Engineer: How does an antibody grip a patch that mixes acidic and basic side chains, aromatic rings and exposed backbone? That is the problem on CutA, the divalent-cation tolerance protein.

Target: MATGGSRKYLLFFVTGPEDHMRELARKLVEEKLAACVNLINGIKSTYWWEGKVSEDTESLLIIKTESSKAQELISFVRSNHPYRVPEVIGLEINTGNPEYLNWILESLNIK

Starting Fv: VH: EVQLVESGGGLVQPGGSLRLSCAASGFDIYFVFMDWVRQAPGKGLEWVADVYALIGRTIYNQRFKGRFTLSVDRSKNTLYLQMNSLRAEDTAVYYCARSEPKERAFDYWGQGTLVTVSS VL: DIQMTQSPSSLSASVGDRVTITCKASQDITFLLAWYQQKPGKAPKLLIYSGEYLHTGVPSRFSGSGSGTDFTLTISSLQPEDFATYYCQQSSSDTWTFGQGTKVEIK

This is the structural model for those sequences.
Amino acid sequence: MATGGSRKYLLFFVTGPEDHMRELARKLVEEKLAACVNLINGIKSTYWWEGKVSEDTESLLIIKTESSKAQELISFVRSNHPYRVPEVIGLEINTGNPEYLNWILESLNIK
Amino acid sequence: EVQLVESGGGLVQPGGSLRLSCAASGFDIYFVFMDWVRQAPGKGLEWVADVYALIGRTIYNQRFKGRFTLSVDRSKNTLYLQMNSLRAEDTAVYYCARSEPKERAFDYWGQGTLVTVSS
Amino acid sequence: DIQMTQSPSSLSASVGDRVTITCKASQDITFLLAWYQQKPGKAPKLLIYSGEYLHTGVPSRFSGSGSGTDFTLTISSLQPEDFATYYCQQSSSDTWTFGQGTKVEIK
């Protein structure tokens, strides 16, 4: 742990079908697992499938949260996602507007 | 175009072993989930095990722990089920199935191969 | 393991009837449920995935609904080719489980 008492703010990326991603975004905020979720429709995903390179149109969630919610957020996405191995990956936010970062904590009811 | 063909079923005595094969065509099994599902005569469906070879994932139904082993031979595009210590209750039609990962469901099934365990 | 209980175990119906089959999970599985049709001597065929979505090539008379623990498969107007056994299957946990089946017979 780089800073054992430091608060860590996280971005998570989740992809999937638009209808499911819209509903998941709403549920993540309702469950206080995310402070904010952005939905971007119309992304193109390119990957290996059935031994060939395939392309799909999907939607992307950009999820703002805090490190204490990470494990529960990942579990919730796995249980609320149509894919068998869903993309739910996190990045640490190293810097940002301090007032916005504080808003993340308040929105998650973290003290 | 997608086809799954099971083989290797037959009559075996209790305590015996069998190796079932599922030859796949129309896709590369390395990049998908492959499963075995069985059905005893006049009974419902029971999931046996899955494998996703790309990431090295294999999961077994705990009821078969230690007796059944899944493997994949990518060069032959073939899924195997090694069944050991067979019992009469293992008598069933064994289906090979492909799992569509975006549907969490079995979108293609083979015709099945019958395993009969009796003395 | 998550137990899946179907009702009824069997039913008799006439061509043209609306048929409803229910499936209850022993715990919350969200929408992670599939329905299959199996005719005698044949492998199952996928009908519905993720609770309500029709698999490619499935006639629109089939529909799925429900979430959480209670799910329903509906055939809006039963056809002669729909006589079969129907299974629900949860995919919420790593160990997938099926309901015991519902046999639909012609009256």
């Amino acid at each position: 742990m780089a800073t054992g008492g430091s608060r860590k703010y996280l971005l998570f990326f989740v992809t999937g079908p638009e209808d499911h991603m819209r509903e998941l975004a709403r549920k993540l905020v309702e469950e206080k697992l995310a402070a904010c979720v952005n939905l971007i429709n119309g992304i193109k995903s390119t990957y290996w499938w059935e031994g060939k390179v395939s392309e799909d149109t999907e939607s992307l969630l950009i999820i703002k949260t805090e490190s204490s919610k990470a494990q529960e957020l990942i579990s919730f996405v796995r249980s609320n996602h149509p894919y068998r191995v869903p993309e739910v990956i996190g990045l640490e936010i190293n810097t940002g507007n301090p007032e916005y970062l504080n808003w993340i904590l308040e929105s998650l009811n973290i003290k | 175009e997608v086809q799954l063909v099971e083989s290797g079923g037959g009559l075996v005595q209790p305590g015996g072993s069998l190796r079932l094969s599922c030859a796949a065509s129309g896709f590369d099994i390395y990049f998908v989930f492959m499963d075995w599902v069985r059905q005893a005569p006049g009974k419902g469906l029971e999931w046996v095990a899955d494998v996703y070879a790309l990431i090295g994932r294999t999961i077994y139904n705990q009821r078969f722990k230690g007796r059944f082993t899944l493997s994949v031979d990518r060069s032959k595009n073939t899924l195997y089920l090694q069944m050991n210590s067979l019992r009469a209750e293992d008598t069933a039609v064994y289906y090979c199935a492909r799992s569509e990962p975006k549907e969490r469901a079995f979108d293609y099934w083979g015709q099945g191969t019958l395993v009969t365990v009796s003395s | 393991d998550i137990q899946m209980t179907q009702s009824p175990s069997s039913l008799s119906a006439s061509v043209g009837d609306r048929v409803t089959i229910t499936c209850k999970a022993s715990q919350d599985i969200t929408f992670l449920l599939a329905w299959y049709q199996q005719k005698p001597g044949k492998a199952p065929k996928l009908l519905i995935y993720s609770g309500e979505y029709l698999h490619t090539g499935v006639p629109s008379r089939f529909s799925g609904s429900g979430s959480g623990t209670d799910f329903t498969l509906t055939i809006s107007s039963l056809q002669p080719e729909d006589f079969a056994t129907y299974y629900c299957q949860q995919s919420s946990s790593d160990t997938w489980t099926f309901g015991q089946g519902t046999k639909v017979e012609i009256k």

Analyst: Every structure and outcome here comes from computational prediction, with no laboratory measurement. Numbering is sequential along each chain. HC and LC mark the antibody's heavy and light chains, and unmarked residues are CutA's. Each variant is compared with the template, the best design so far.

Engineer: Say I introduce HC S99V. What happens to binding?

Analyst: Predicted binding falls sharply. HC S99 in CDR-H3 hydrogen-bonds to R84, and valine yields no reliable pose. Replacing that hydroxyl with a greasy branch probably leaves the arginine short of a partner.

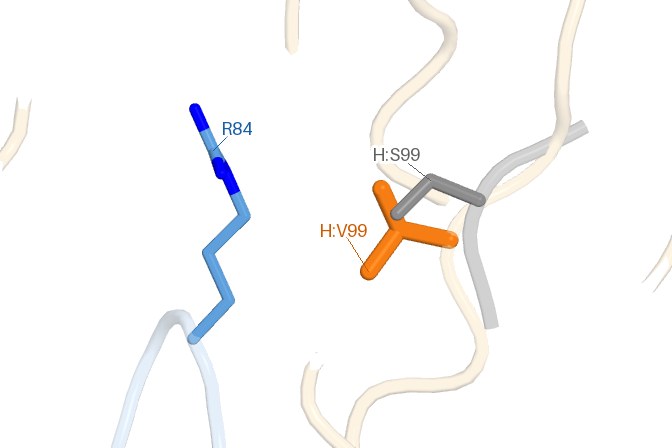
HC S99V beside R84, with the old side chain gray, the new one orange and target residues blue. Dashes in these pictures mark polar contacts in a single prediction; some don't hold up in repeat predictions, and the text doesn't count them.

Engineer: Quick check on LC T30I: gain, loss, or wash?

Analyst: A predicted loss. The CDR-L1 threonine hydrogen-bonds to the S79 backbone. Isoleucine only rests against N80, which LC F31 stops touching. This helix end seems to prefer a polar partner.

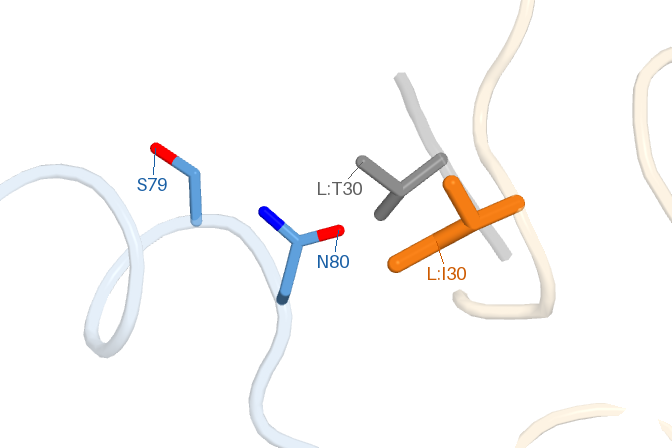
LC T30I with S79 and N80.

Engineer: Should I expect HC F31N/K102V with LC L32T to leave binding intact, or change it?

Analyst: Expect a large change for the worse, with no credible pose. HC F31 lies against E50 and G51, while LC L32 only grazes the target. HC K102 bonds to Y47 and pairs with D56, which valine cannot do, making it my suspect among the three.

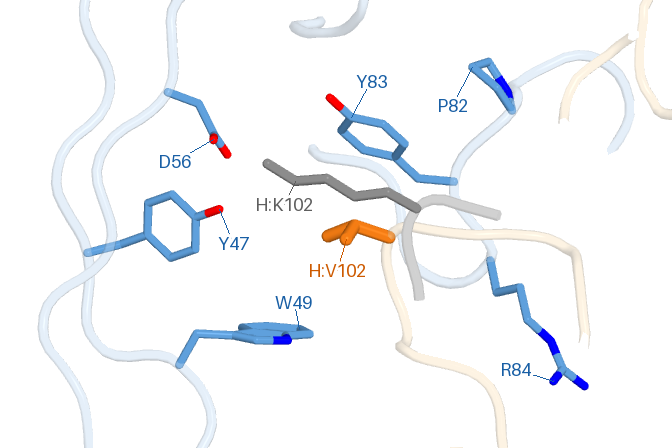
HC K102V with Y47, D56 and Y83.

Engineer: Suppose HC F33W were present. Would this be a poorer binder?

Analyst: Yes, a poorer one in the prediction. The CDR-H1 phenylalanine sits against R84 and V85. With tryptophan the pose is uncertain, perhaps because the larger ring crowds them.

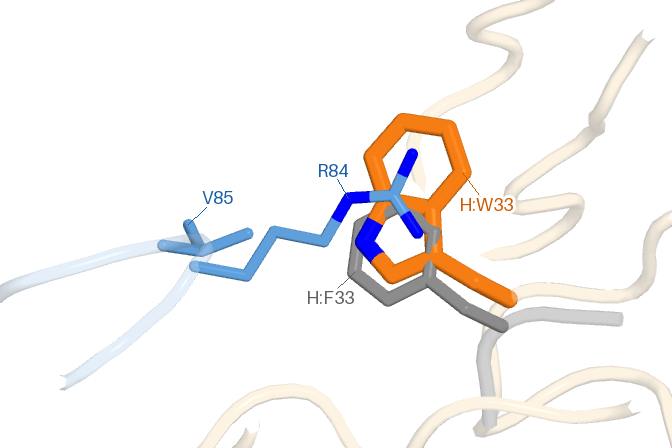
HC F33W with R84 and V85.

Engineer: What happens with HC D50F/S99D and LC Y53N?

Analyst: Predicted binding drops steeply, and no dependable pose emerges. The mutations remove HC D50's salt bridge to R84, the serine bonded to that arginine, and the LC Y53 ring against H20. The new aspartate apparently cannot compensate.

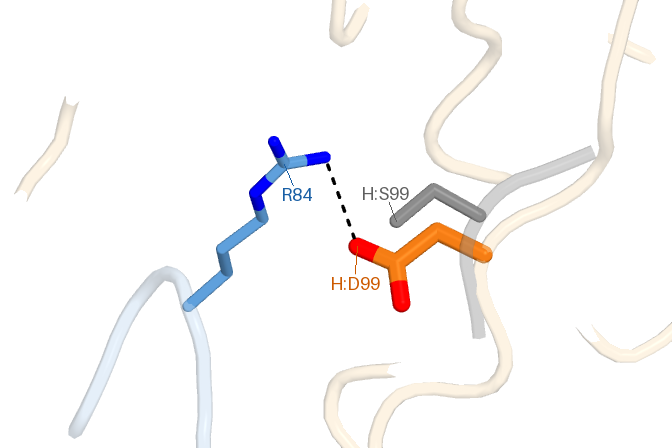
HC S99D with R84.

Engineer: LC T30K/L32H/S92D: gain, loss, or wash?

Analyst: A predicted gain, and this becomes the template. LC K30 still hydrogen-bonds to S79. Where leucine hardly reached, LC H32 packs against S79 and bonds to its backbone. LC D92 newly brushes the same residue. Extra polar contact plausibly helps, though the credit is shared.

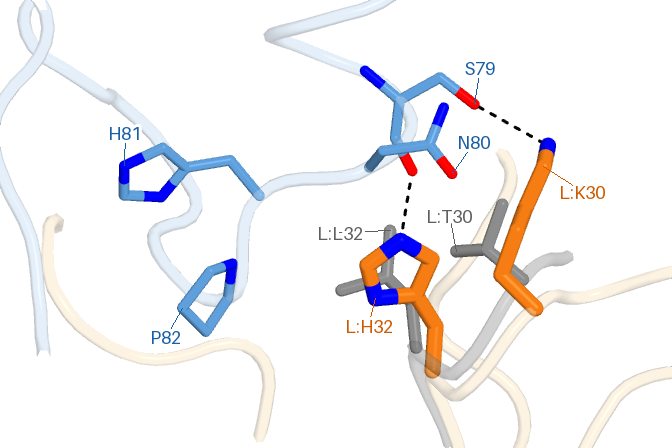
LC L32H and T30K with S79, N80, H81 and P82.

Engineer: Does HC F33Y/P101F/K102D leave binding intact?

Analyst: No, it is predicted to be far weaker, with no trustworthy pose. In the template, HC F33 contacts R84 and V85, HC P101 pairs with their backbone, and HC K102 bridges D56 and E58. An aspartate would likely repel those acids, but either new ring could also hurt.

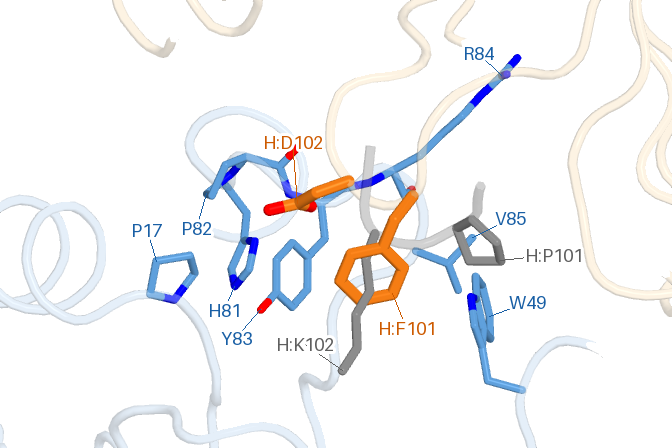
HC K102D and P101F, laid onto the template's pose, with W49, Y83, R84 and V85.

Engineer: Would HC F27W/E100Q with LC F31M make a poorer binder?

Analyst: Yes, by prediction. HC Q100 keeps glutamate's contacts with W49, but HC W27 loses phenylalanine's contact with E50. LC M31 holds H20 and N80 while releasing H81 and P82, which a flat ring may cover better. New contacts from LC S50 to P82 do not rescue it.

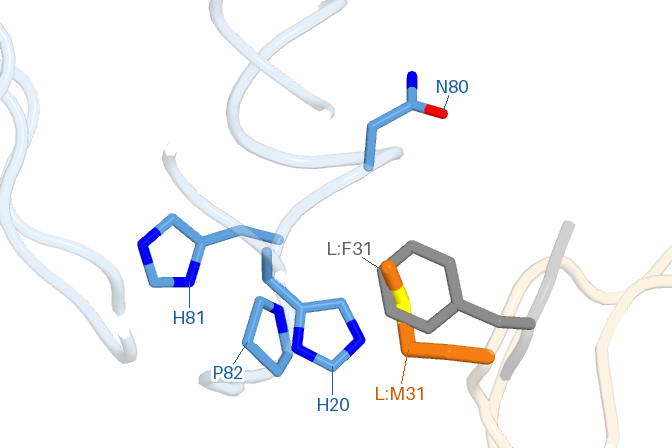
LC F31M with H20, N80, H81 and P82.

Engineer: Say I introduce HC F31E/E100P. What happens?

Analyst: Predicted binding increases, so both mutations carry forward. HC F31 has no stable contact in the template, whereas glutamate touches W49 and hydrogen-bonds to the E50 backbone. HC P100 gives up a hydrogen bond to W49 but stays against it, and HC R98 joins in. Fuller enclosure of that tryptophan may explain the pair's gain.

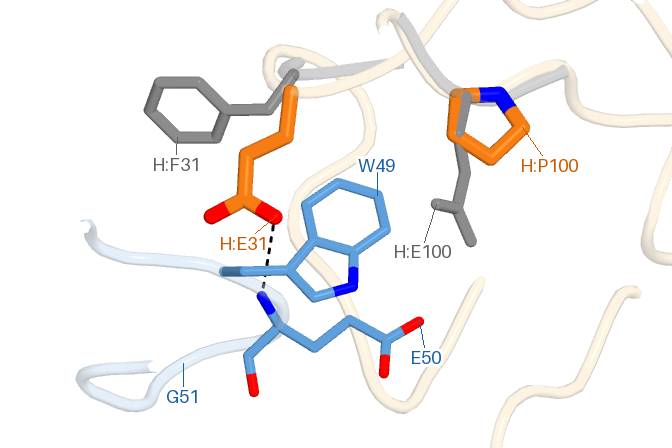
HC E100P and F31E with W49, E50 and G51.

Engineer: HC P101R with LC H32T: gain, loss, or wash?

Analyst: A loss, as modelled. Arginine keeps the backbone pairing and adds a bond to V85, but lacks proline's packing against W49. Meanwhile LC T32 and LC K30 both let go of S79. Either loss could matter.

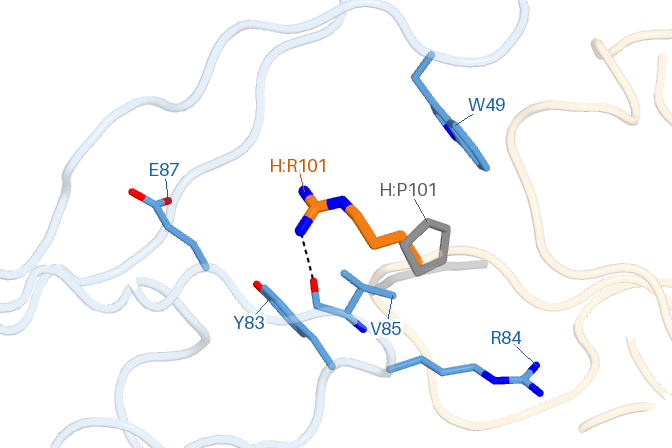
HC P101R with W49, R84 and V85.

Engineer: Should I expect HC Y52I/R104D to change binding?

Analyst: Yes, expect it to be much worse. HC R104 donates hydrogen bonds to the backbone of R78, H81 and Y83. Aspartate cannot serve those carbonyls and only touches R84. HC I52 also loses tyrosine's contact with V85.

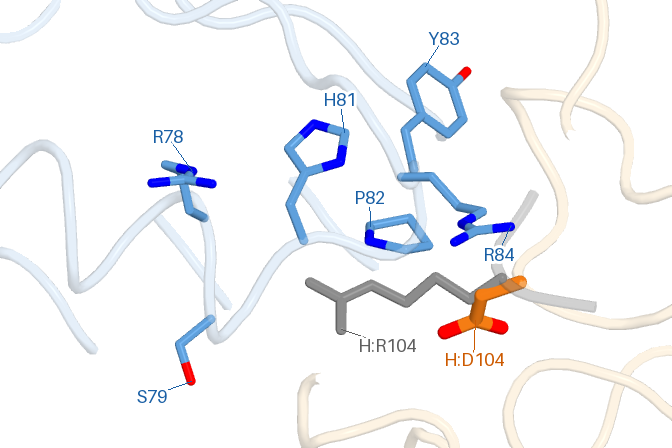
HC R104D with R78, H81, Y83 and R84.

Engineer: Suppose HC R104I and LC G51A/H55Q were present. A poorer binder?

Analyst: Yes, far poorer in the prediction. Isoleucine lies against P82, Y83 and R84 without arginine's backbone bonds, and HC S99 loses its bond to R84. Neither LC position contacts CutA before or after, so suspicion falls on HC I104.

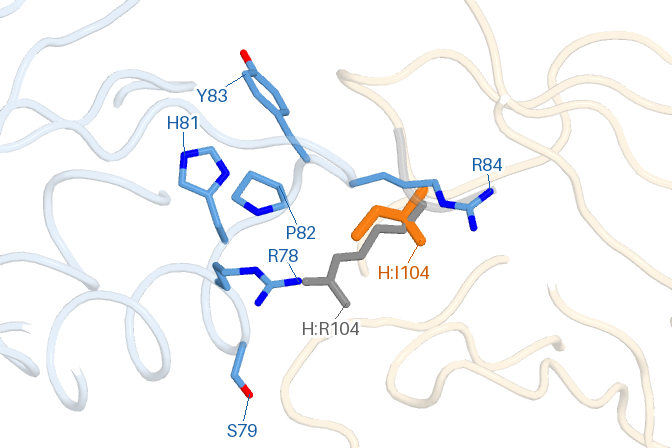
HC R104I with R78, H81, P82, Y83 and R84.

Engineer: What does HC E103M do to binding?

Analyst: Predicted binding rises, giving a new template. Both side chains merely skim P82, Y83 and R84, so the contacts do not explain it. Shedding a charge at the interface edge might help.

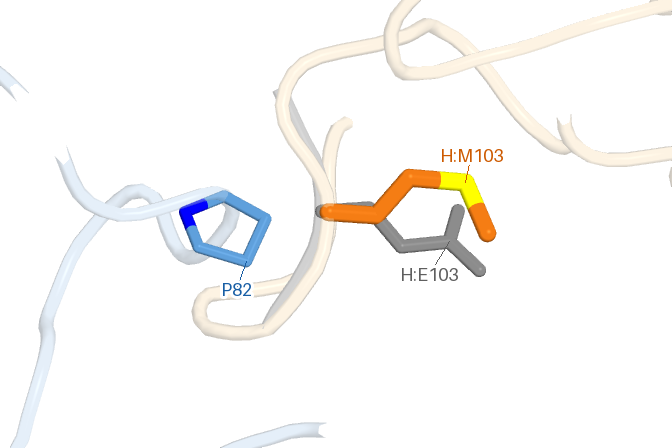
HC E103M with P82.

Engineer: HC T58I with LC L33V/T95P: gain, loss, or wash?

Analyst: A predicted wash, so the template stays. None of these positions engages CutA in either form. LC E52 comes near the like-charged D19 without evident cost.

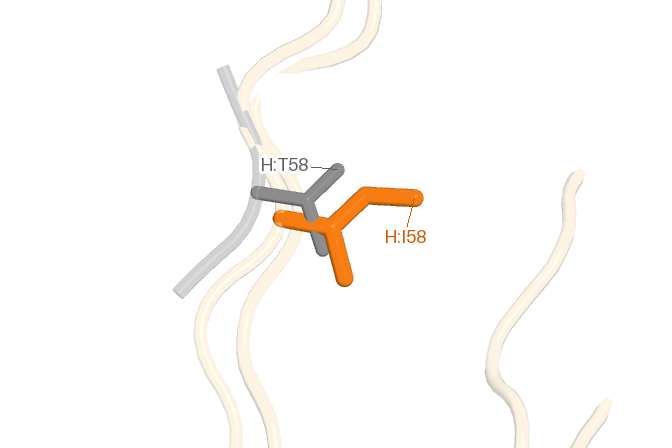
HC T58I, with no target residue close enough to draw.

Engineer: Does HC R104M with LC W96E leave binding intact?

Analyst: No, modelled binding worsens. Methionine touches Y83 and R84 but drops arginine's backbone bonds. LC E96 trades tryptophan's packing against R84 for a salt bridge, yet HC D50 loses its own, so the acids may compete. HC E31 also disengages.

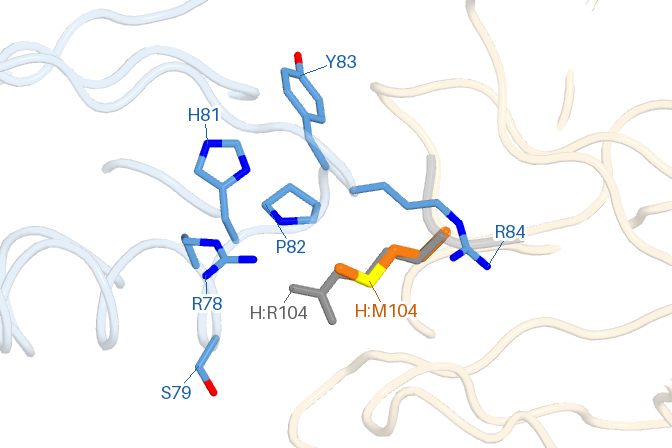
HC R104M with R78, H81, Y83 and R84.

Engineer: Would HC I55V make a poorer binder?

Analyst: No, it is predicted to be about as good, and the template stands. Neither residue at this CDR-H2 position holds a contact with CutA.

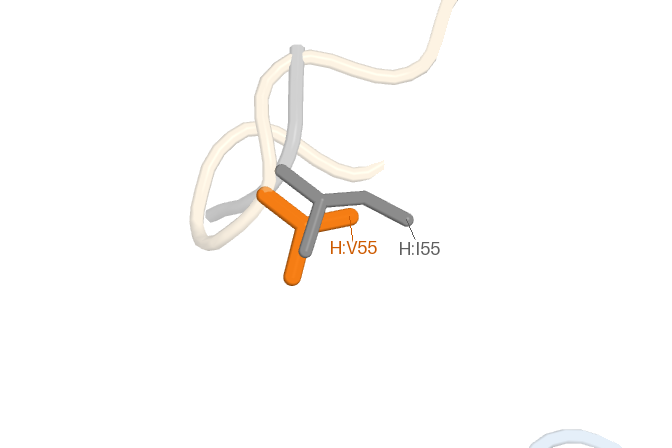
HC I55V, with no target residue near enough to show.

Engineer: Say I introduce HC G26Y/S99E/R104Y. What happens?

Analyst: Predicted binding decreases. HC Y26 only brushes E50, as glycine does. HC E99 turns the hydrogen bond with R84 into a salt bridge, but HC Y104 packs without arginine's backbone bonds. HC E31's contacts and LC K30's bond to S79 also go. One new ion pair seems insufficient compensation.

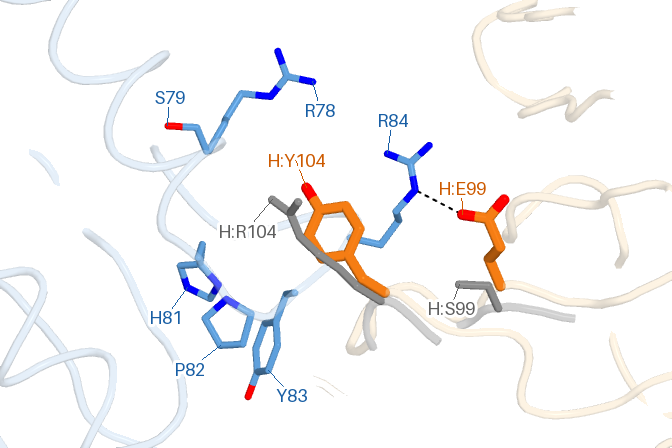
HC R104Y and S99E with R78, H81, Y83 and R84.

Engineer: HC R57K/R104K with LC F31W: gain, loss, or wash?

Analyst: A wash in the prediction, leaving the template unchanged. HC K104 keeps the backbone bonds to R78 and H81, though not Y83, suggesting that a positive donor is what matters. LC W31 covers the same residues as phenylalanine. HC K57 sits near R78 instead of R84, still beside a like charge, and LC K30 trades its S79 bond for contact with N80.

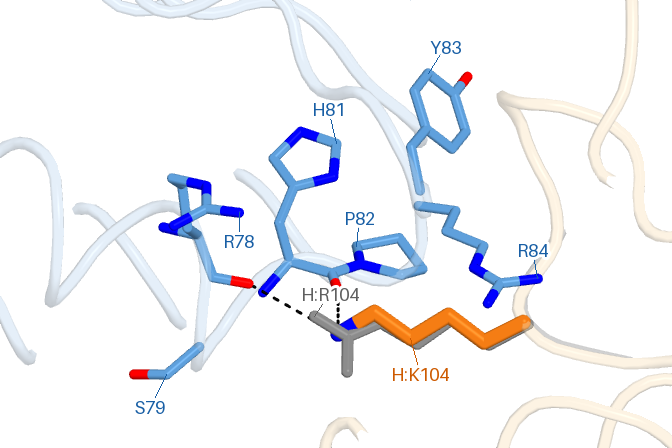
HC R104K with R78, H81, P82 and Y83.

Engineer: Which design comes out best overall?

Analyst: The one carrying HC F31E/E100P/E103M and LC T30K/L32H/S92D. Its modelled interface is confident, and its predicted binding is far better than the starting Fv's.

Final Fv: VH: EVQLVESGGGLVQPGGSLRLSCAASGFDIYEVFMDWVRQAPGKGLEWVADVYALIGRTIYNQRFKGRFTLSVDRSKNTLYLQMNSLRAEDTAVYYCARSPPKMRAFDYWGQGTLVTVSS VL: DIQMTQSPSSLSASVGDRVTITCKASQDIKFHLAWYQQKPGKAPKLLIYSGEYLHTGVPSRFSGSGSGTDFTLTISSLQPEDFATYYCQQSDSDTWTFGQGTKVEIK

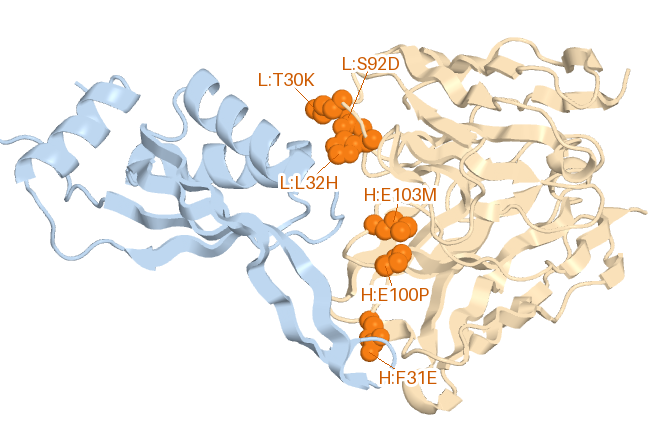
The final complex, with CutA pale blue, the antibody pale orange and side chains that differ from the start as orange spheres.

Engineer: So what does this target want from a binder?

Analyst: The predictions favor surrounding R84 with an acid at HC 50, a small hydroxyl at HC 99, phenylalanine at HC 33 and tryptophan at LC 96. They favor arginine or lysine at HC 104 for the exposed carbonyls, and lysine at HC 102 for D56 and E58. Around W49 they prefer prolines at HC 100 and 101 with glutamate at HC 31. LC 30 and 32 suit hydrogen-bond donors toward S79, LC 31 an aromatic ring, and HC 103 methionine over glutamate.

Much of this rests on combined mutations, so individual roles are inferred. The predictions argue against enlarging HC F33, removing the positive charge at HC 102 or 104, and trading hydrogen bonds for hydrophobic bulk at HC 99 or LC 30.